Side-chain substitutions in a minibinder for an Eisenbergiella response regulator

The starting design is a 77-residue minibinder that lays two helices against a response regulator from Eisenbergiella, possibly a single domain of that protein. All structures and binding effects here are predictions, as none of these binders was made or tested.

Target sequence: MEVVIFYDKEAEWYKQCMSEPETDCRLYFRPWEKVYENEWLEEGGPSLAAVVVNGAAGMNCCHEIRKRSRGLPVLWVSDQEGFLAESRRIPVQEFWTQPVSCRLLKRIIQCMLAEYRKSRPSG

Starting binder sequence: MSIEELKEEIKELSKQFEAVWRQKRKYKKILSGKNPKKYAILNKRENAILKSIQEELDEVKDELKKKKKKKKKKKKR

The predicted pose of the binder on its target:
Amino acid sequence: MEVVIFYDKEAEWYKQCMSEPETDCRLYFRPWEKVYENEWLEEGGPSLAAVVVNGAAGMNCCHEIRKRSRGLPVLWVSDQEGFLAESRRIPVQEFWTQPVSCRLLKRIIQCMLAEYRKSRPSG
Amino acid sequence: MSIEELKEEIKELSKQFEAVWRQKRKYKKILSGKNPKKYAILNKRENAILKSIQEELDEVKDELKKKKKKKKKKKKR
Repeated sequence: MEVVIFYDKEAEWYKQCMSEPETDCRLYFRPWEKVYENEWLEEGGPSLAAVVVNGAAGMNCCHEIRKRSRGLPVLWVSDQEGFLAESRRIPVQEFWTQPVSCRLLKRIIQCMLAEYRKSRPSG
Repeated sequence: MSIEELKEEIKELSKQFEAVWRQKRKYKKILSGKNPKKYAILNKRENAILKSIQEELDEVKDELKKKKKKKKKKKKR
């Protein structure tokens, strides 16, 4: 399974601690602006998108993902709790606020992927 | 892992545990009465995350106990 991680400058450090793939989960990091391009959707696209992007840019990134994919699970990590209501309207499947450690982010992603497999065992 | 590294691991896992607990309380406050189906989905996911953290905590605590036992045994012998 593939996970795209959209990040801003403040979240680029996640690339260092999450760069090693696990057994069946490959992580692909993209600057959040790449959400407007088609590349990340090619070859079947990801199984999950994580948006680790502060401020309104994170909200815009999540909206663009939802506009382009109705069913793709989205995890949104923001610096602002005030976006929680908007996360429900988009919708995203999980909304968290910083700080989120690299290990906790990985754990959240793994749990969401495991849940997705159970509801859609289309391996 | 050394005894000190294991103690630091316990601290890190405990911080993750607390973060998930805060998340659970936030969603309970906002959703449990207004959108029980959405709340149930999120609560189940958060419980799975907690279980994962707890399993790792249990492993690290067991390893710490073993190393403390070995250290005591060497000093006595």

Binder helix 1 runs from the target's R103 and L104, across strand residues F95 and W96, to L84 and R88. Helix 2 places I49 against the target's R107, I108 and C111, flanked by salt bridges from R45 and E56. Each mutant is built on and compared with the baseline, the best design up to that point. Substitutions always refer to the binder.

1. K38R alters a helix 2 lysine that only grazes the target's V92. Predicted binding is essentially unchanged, and the baseline stays. The arginine hydrogen-bonds to the V92 backbone but lies near the target's R88, so charge repulsion may cancel the gain.

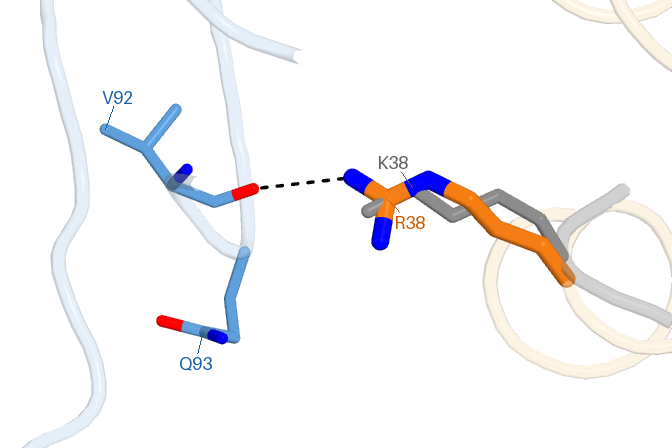
K38R beside target V92 and Q93, with the old side chain gray, the new one orange and target residues blue. Dashes in these pictures mark polar contacts in a single prediction; the text counts only contacts that most of the models share.

2. I53W/E56R changes two helix 2 residues: I53 rests on the target's R107, and E56 forms salt bridges with R103 and R107. The predicted effect is strongly negative, with no reliable pose. Placing an arginine opposite two others is a plausible cause, though the tryptophan's bulk may also contribute.

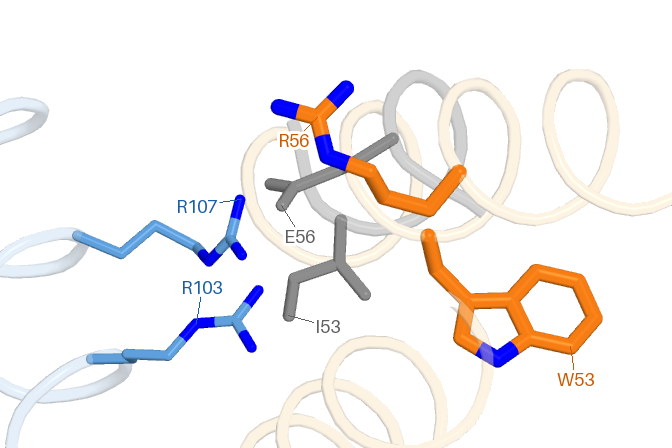
I53W/E56R superimposed on the baseline pose, with target R103 and R107.

3. V20M/Q23Y replaces two helix 1 residues that lie against the target's W96, with Q23 also hydrogen-bonding to the F95 backbone. Predicted binding is greatly reduced. The mutant cannot be placed with confidence; enlarging both side chains together may crowd the strand.

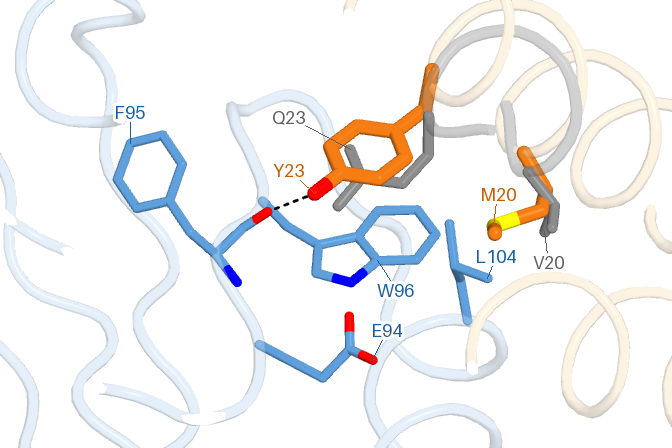
V20M/Q23Y with target E94, F95, W96 and L104.

4. In A19Y/S52A, the helix 1 alanine just reaches the target's W96 and L104, while the helix 2 serine hydrogen-bonds to R107. The predicted effect is again strongly negative, and the pose is uncertain. Tyrosine may not fit the alanine's space, but the loss of the serine hydroxyl cannot be excluded as a cause.

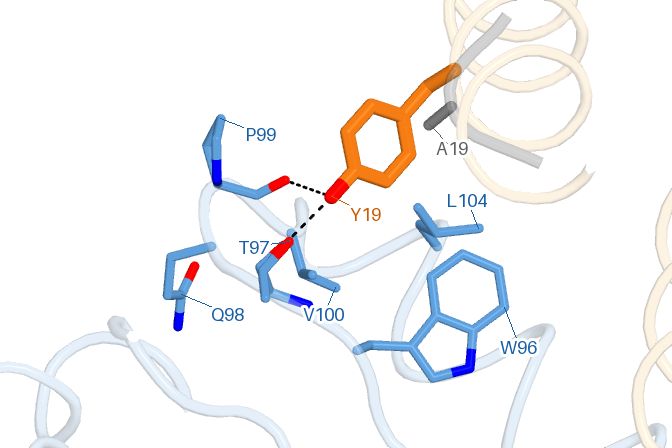
A19Y beside the target's W96 to V100 segment and L104.

5. I41V/I53W shortens a helix 2 residue in marginal contact with the target's E115 and enlarges the one resting on R107. Predicted binding is much reduced, and no dependable pose emerges. Because mutant 2 shares I53W, the large ring is the likelier culprit.

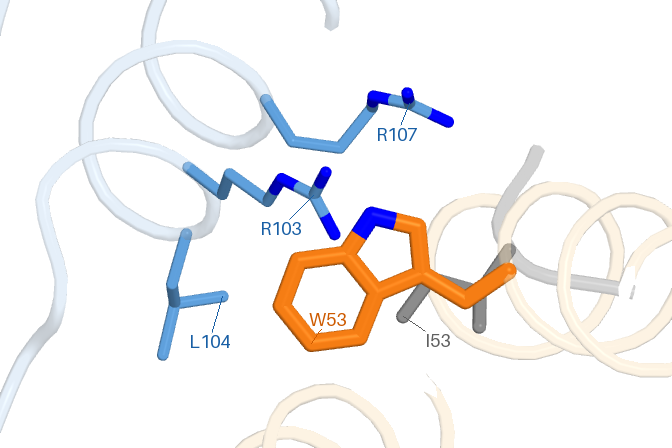
I53W with target R103, L104 and R107.

6. Y27I/L31E acts on helix 1, where Y27 contacts the target's L84 and hydrogen-bonds to the F95 backbone, and L31 leans on R88. Predicted binding is improved, and this mutant becomes the baseline. I27 makes no lasting contact, whereas E31 forms a salt bridge with R88. An acid should suit that arginine better than leucine does, although neither substitution is tested alone.

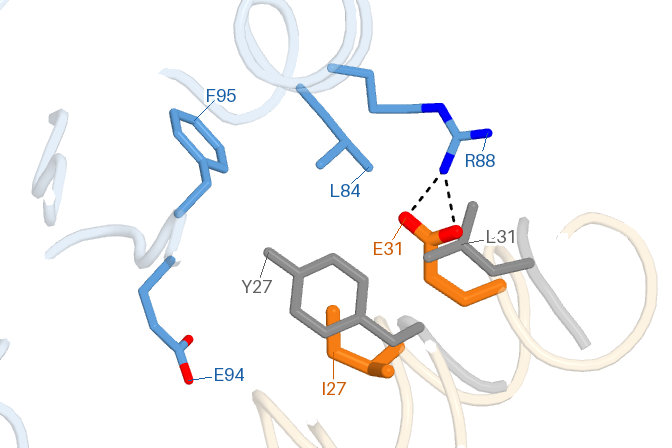
Y27I/L31E with target L84, R88, E94 and F95.

7. Q23W/E56S replaces the glutamine bonded to the target's F95 backbone and the glutamate paired with R103 and R107. The predicted effect is negative. W23 keeps the backbone bond and spreads over the target's E81, F95, W96 and T97, but S56 hardly reaches R107. The lost salt bridges may outweigh the wider packing.

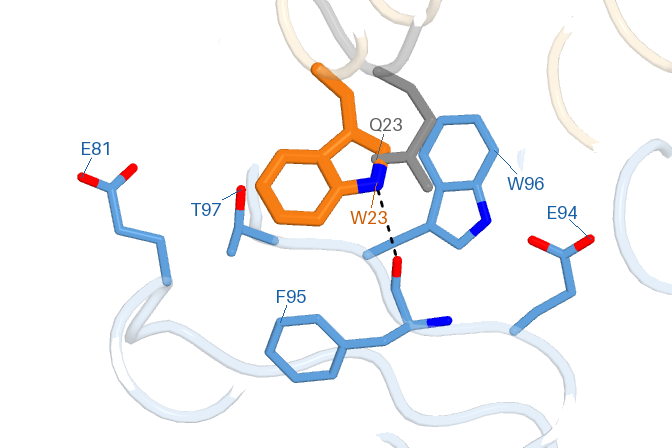
Q23W with target E81 and the E94 to T97 strand.

8. N35D changes a residue in the loop between the binder's helices that has no persistent target contact. The predicted effect is positive, so N35D joins Y27I/L31E in the baseline. D35 only brushes the target's R88, which suggests a longer-range attraction between opposite charges. Far away, binder E12 also gains packing against the target's R103.

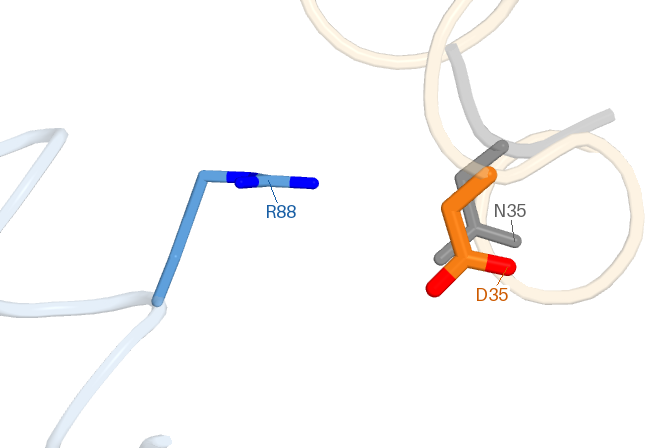
N35D beside target R88.

9. Q23H/L42M alters the glutamine that meets the target's F95 and W96, along with a helix 2 leucine at the fringe of Q93 and E94. Predicted binding is sharply reduced. H23 stays on W96 without the backbone bond, M42 scarcely meets E94, and binder R45 loses contact with the target's M112. These modest changes do not readily explain so large a drop.

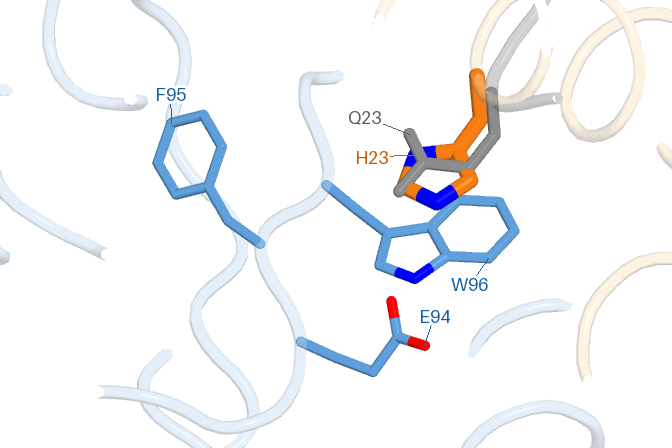
Q23H with target E94, F95 and W96.

10. L13I/R45L pairs a helix 1 residue that skims the target's R103 and R107 with a heavily engaged one: R45 bridges to E94 and E115, bonds to the Q93 backbone and lies against C111 and M112. The predicted effect is strongly negative. I13 has no stable contact, and the pose shifts, putting L45 against the target's W96, R107, I108 and C111 while binder I49 leaves the last two. Losing the arginine's polar anchors probably lets the helix slide.

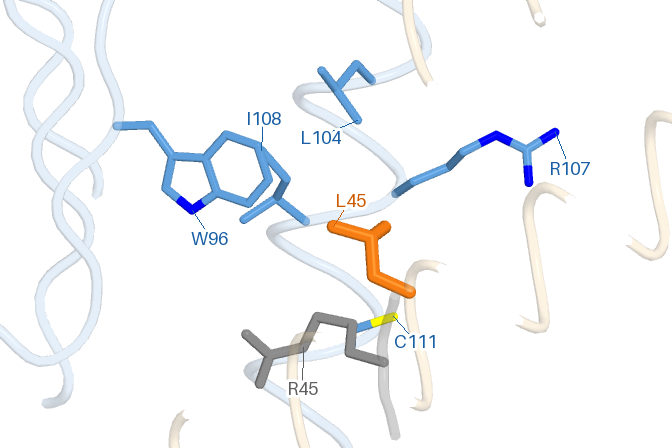
R45L with target W96, L104, R107, I108 and C111, the baseline binder superimposed on the mutant pose.

11. D35Q/E56W removes two acids, one near the target's R88 and one paired with R103 and R107. Predicted binding is greatly reduced, leaving no trustworthy pose. Both changes weaken charge complementarity, and their shares cannot be separated.

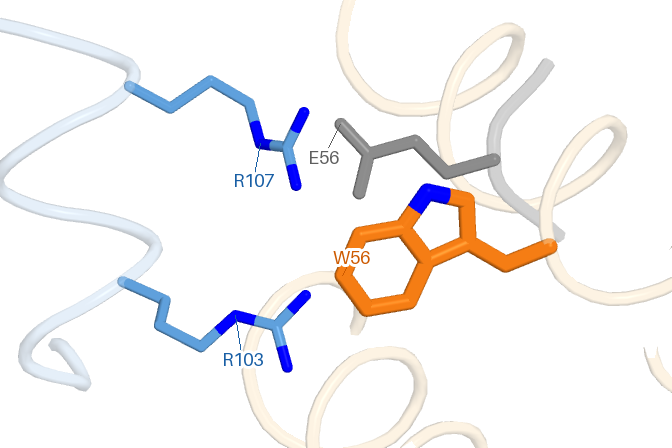
E56W superimposed on the baseline pose, with target R103 and R107.

12. L42F/E56R enlarges the leucine near the target's Q93 and E94 and reverses the charge facing R103 and R107. For this pair the predicted effect is strongly negative. F42 settles on the target's R88, R56 makes only glancing contact with R107, and binder R45 loses its packing on C111 and M112. The missing salt bridges and disturbed helix 2 packing could both be responsible.

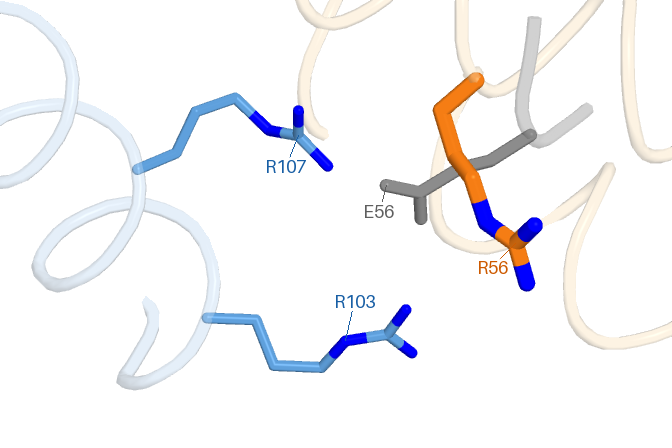
E56R with target R103 and R107.

13. Q23H alone revisits the glutamine that lies on the target's W96 and bonds to the F95 backbone. Predicted binding is about the same, and the baseline is retained. Histidine keeps the packing but not the hydrogen bond, so that bond appears dispensable. The drop in mutant 9 therefore points to L42M or to the combination.

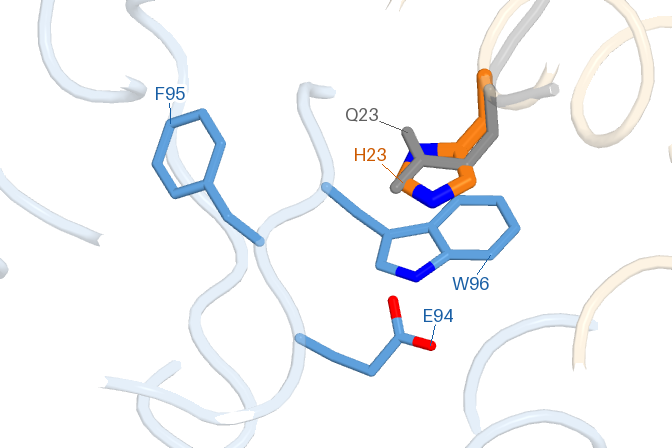
Q23H beside target E94, F95 and W96.

14. I53Y puts an aromatic ring in place of the isoleucine on the target's R107. Predicted binding is much reduced. Y53 touches both R107 and L104, but on helix 1, E12 loses the target's S101 and R103, and Q16 loses L104. The ring seems to intrude on the neighboring helix's contacts, consistent with both I53W mutants.

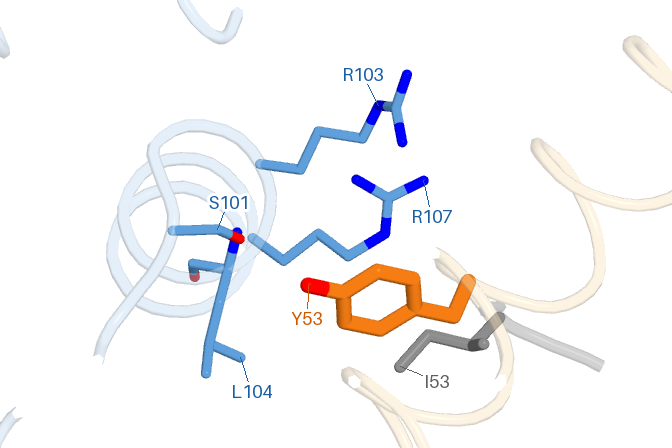
I53Y with target S101, R103, L104 and R107.

15. K26P/L42E replaces a helix 1 lysine lying on the target's L84 and the leucine near Q93 and E94. The predicted effect is strongly negative. E42 gains a salt bridge with the target's R88, but P26 has no steady partner and binder I30 comes off L84. Proline lacks the backbone NH that a helix needs and may distort this segment.

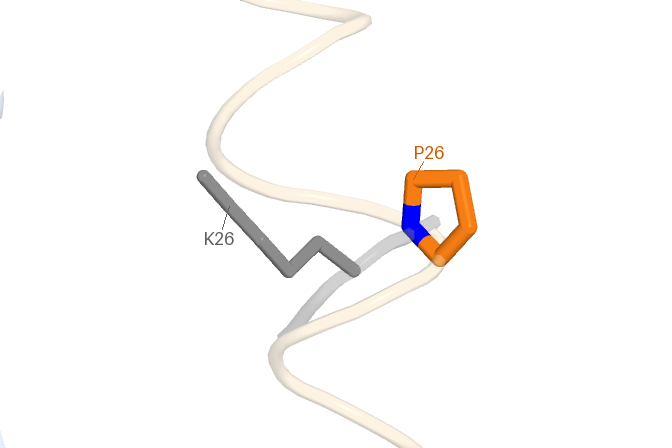
K26P, with the baseline binder superimposed on the mutant pose.

16. K26I gives the same lysine, in contact with the target's L84, a branched nonpolar replacement. Predicted binding is reduced, even though I26 touches both E81 and L84 and binder R22 gains hydrogen bonds to the target's T97 and P99. The contacts do not account for this. Lysine may be preferred for its helix propensity or its charge near E81, to which it bridges in the starting design.

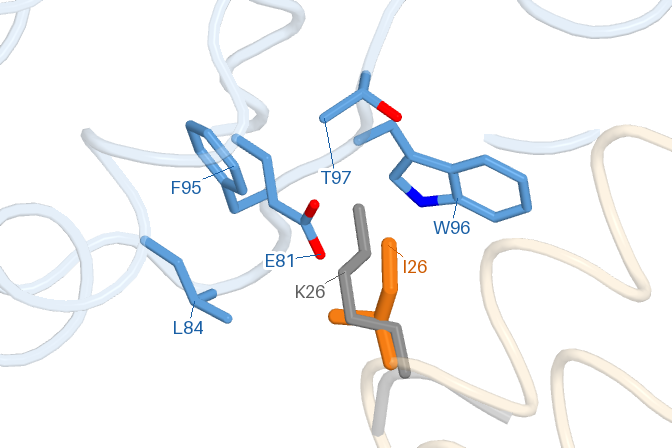
K26I with target E81, L84, F95, W96 and T97.

17. R45W/I53Q exchanges the arginine that bridges to the target's E94 and E115 and the isoleucine on R107. The predicted effect is strongly negative, with no credible pose. Like leucine in mutant 10, tryptophan cannot pair with the glutamates, although the polar Q53 may add to the loss.

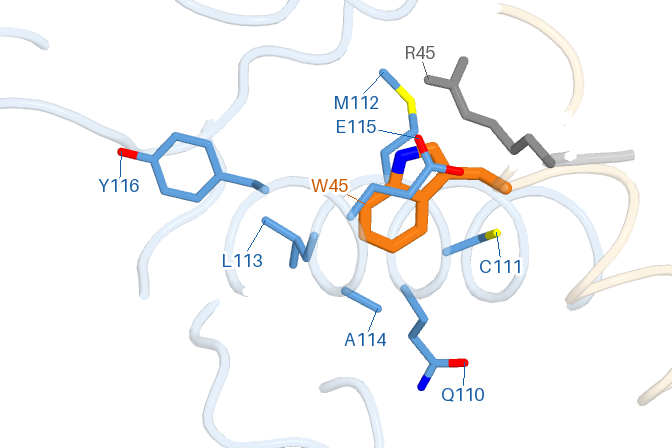
R45W superimposed on the baseline pose, beside target residues Q110 to Y116.

18. I30T makes the helix 1 isoleucine on the target's L84 smaller and more polar. Predicted binding is greatly reduced. T30 holds no consistent contact, which suggests that hydrophobic packing on L84 secures this end of the helix.

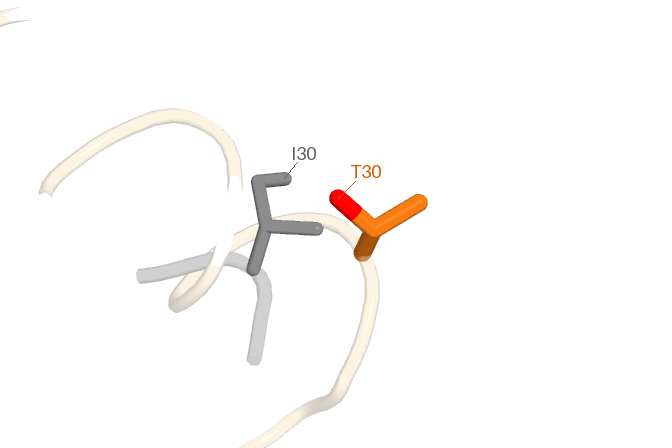
I30T, with the baseline binder superimposed on the mutant pose.

19. I27V/I53L trims a residue with no regular target contact and swaps the isoleucine on the target's R107 for its isomer. Predicted binding is improved, and both substitutions are kept. V27 remains unengaged and L53 stays on R107, while binder V20 gains the target's L104 and R22 bonds to the P99 backbone. A subtle reseating may be responsible, but neither substitution can be credited separately.

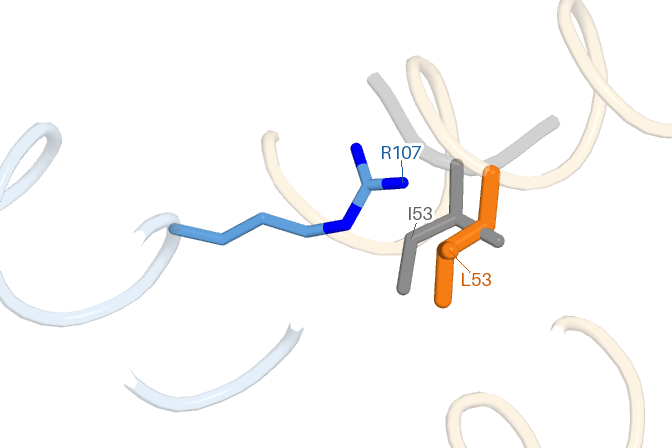
I53L beside target R107.

Mutant 19 is the best design overall. It differs from the start by Y27V/L31E/N35D/I53L, with a confidently modelled interface and greatly improved predicted binding.

Final binder sequence: MSIEELKEEIKELSKQFEAVWRQKRKVKKIESGKDPKKYAILNKRENAILKSLQEELDEVKDELKKKKKKKKKKKKR

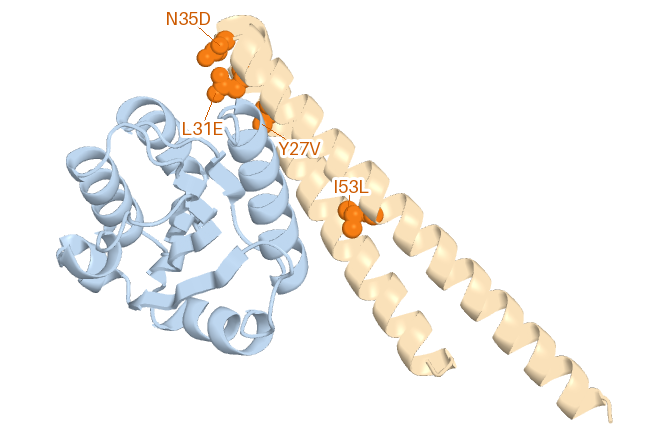
The final complex, with the target pale blue, the binder pale orange and side chains that differ from the start as orange spheres.

For this target, the predictions favor matched charges around a compact nonpolar core. Binder E9 and E56 meet the target's R103/R107 patch, E31 and D35 lie near R88, and R45 pairs with E94 and E115. Every mutant lacking R45 or E56 has reduced predicted binding, though each also carries a second substitution. The modelled core uses aliphatic side chains: binder V20 on the target's W96 and L104, I30 on L84, I49 on I108 and C111, and L53 on R107.

Position 27 appears not to need an aromatic ring, and the predictions tolerate histidine at 23 and arginine at 38. They favor keeping K26 and, less certainly, L42. They argue against aromatic bulk at 53, a small polar residue at 30, and removing the charges at 45 and 56. Extra contacts are a poor guide when the substitution that makes them displaces those already in place.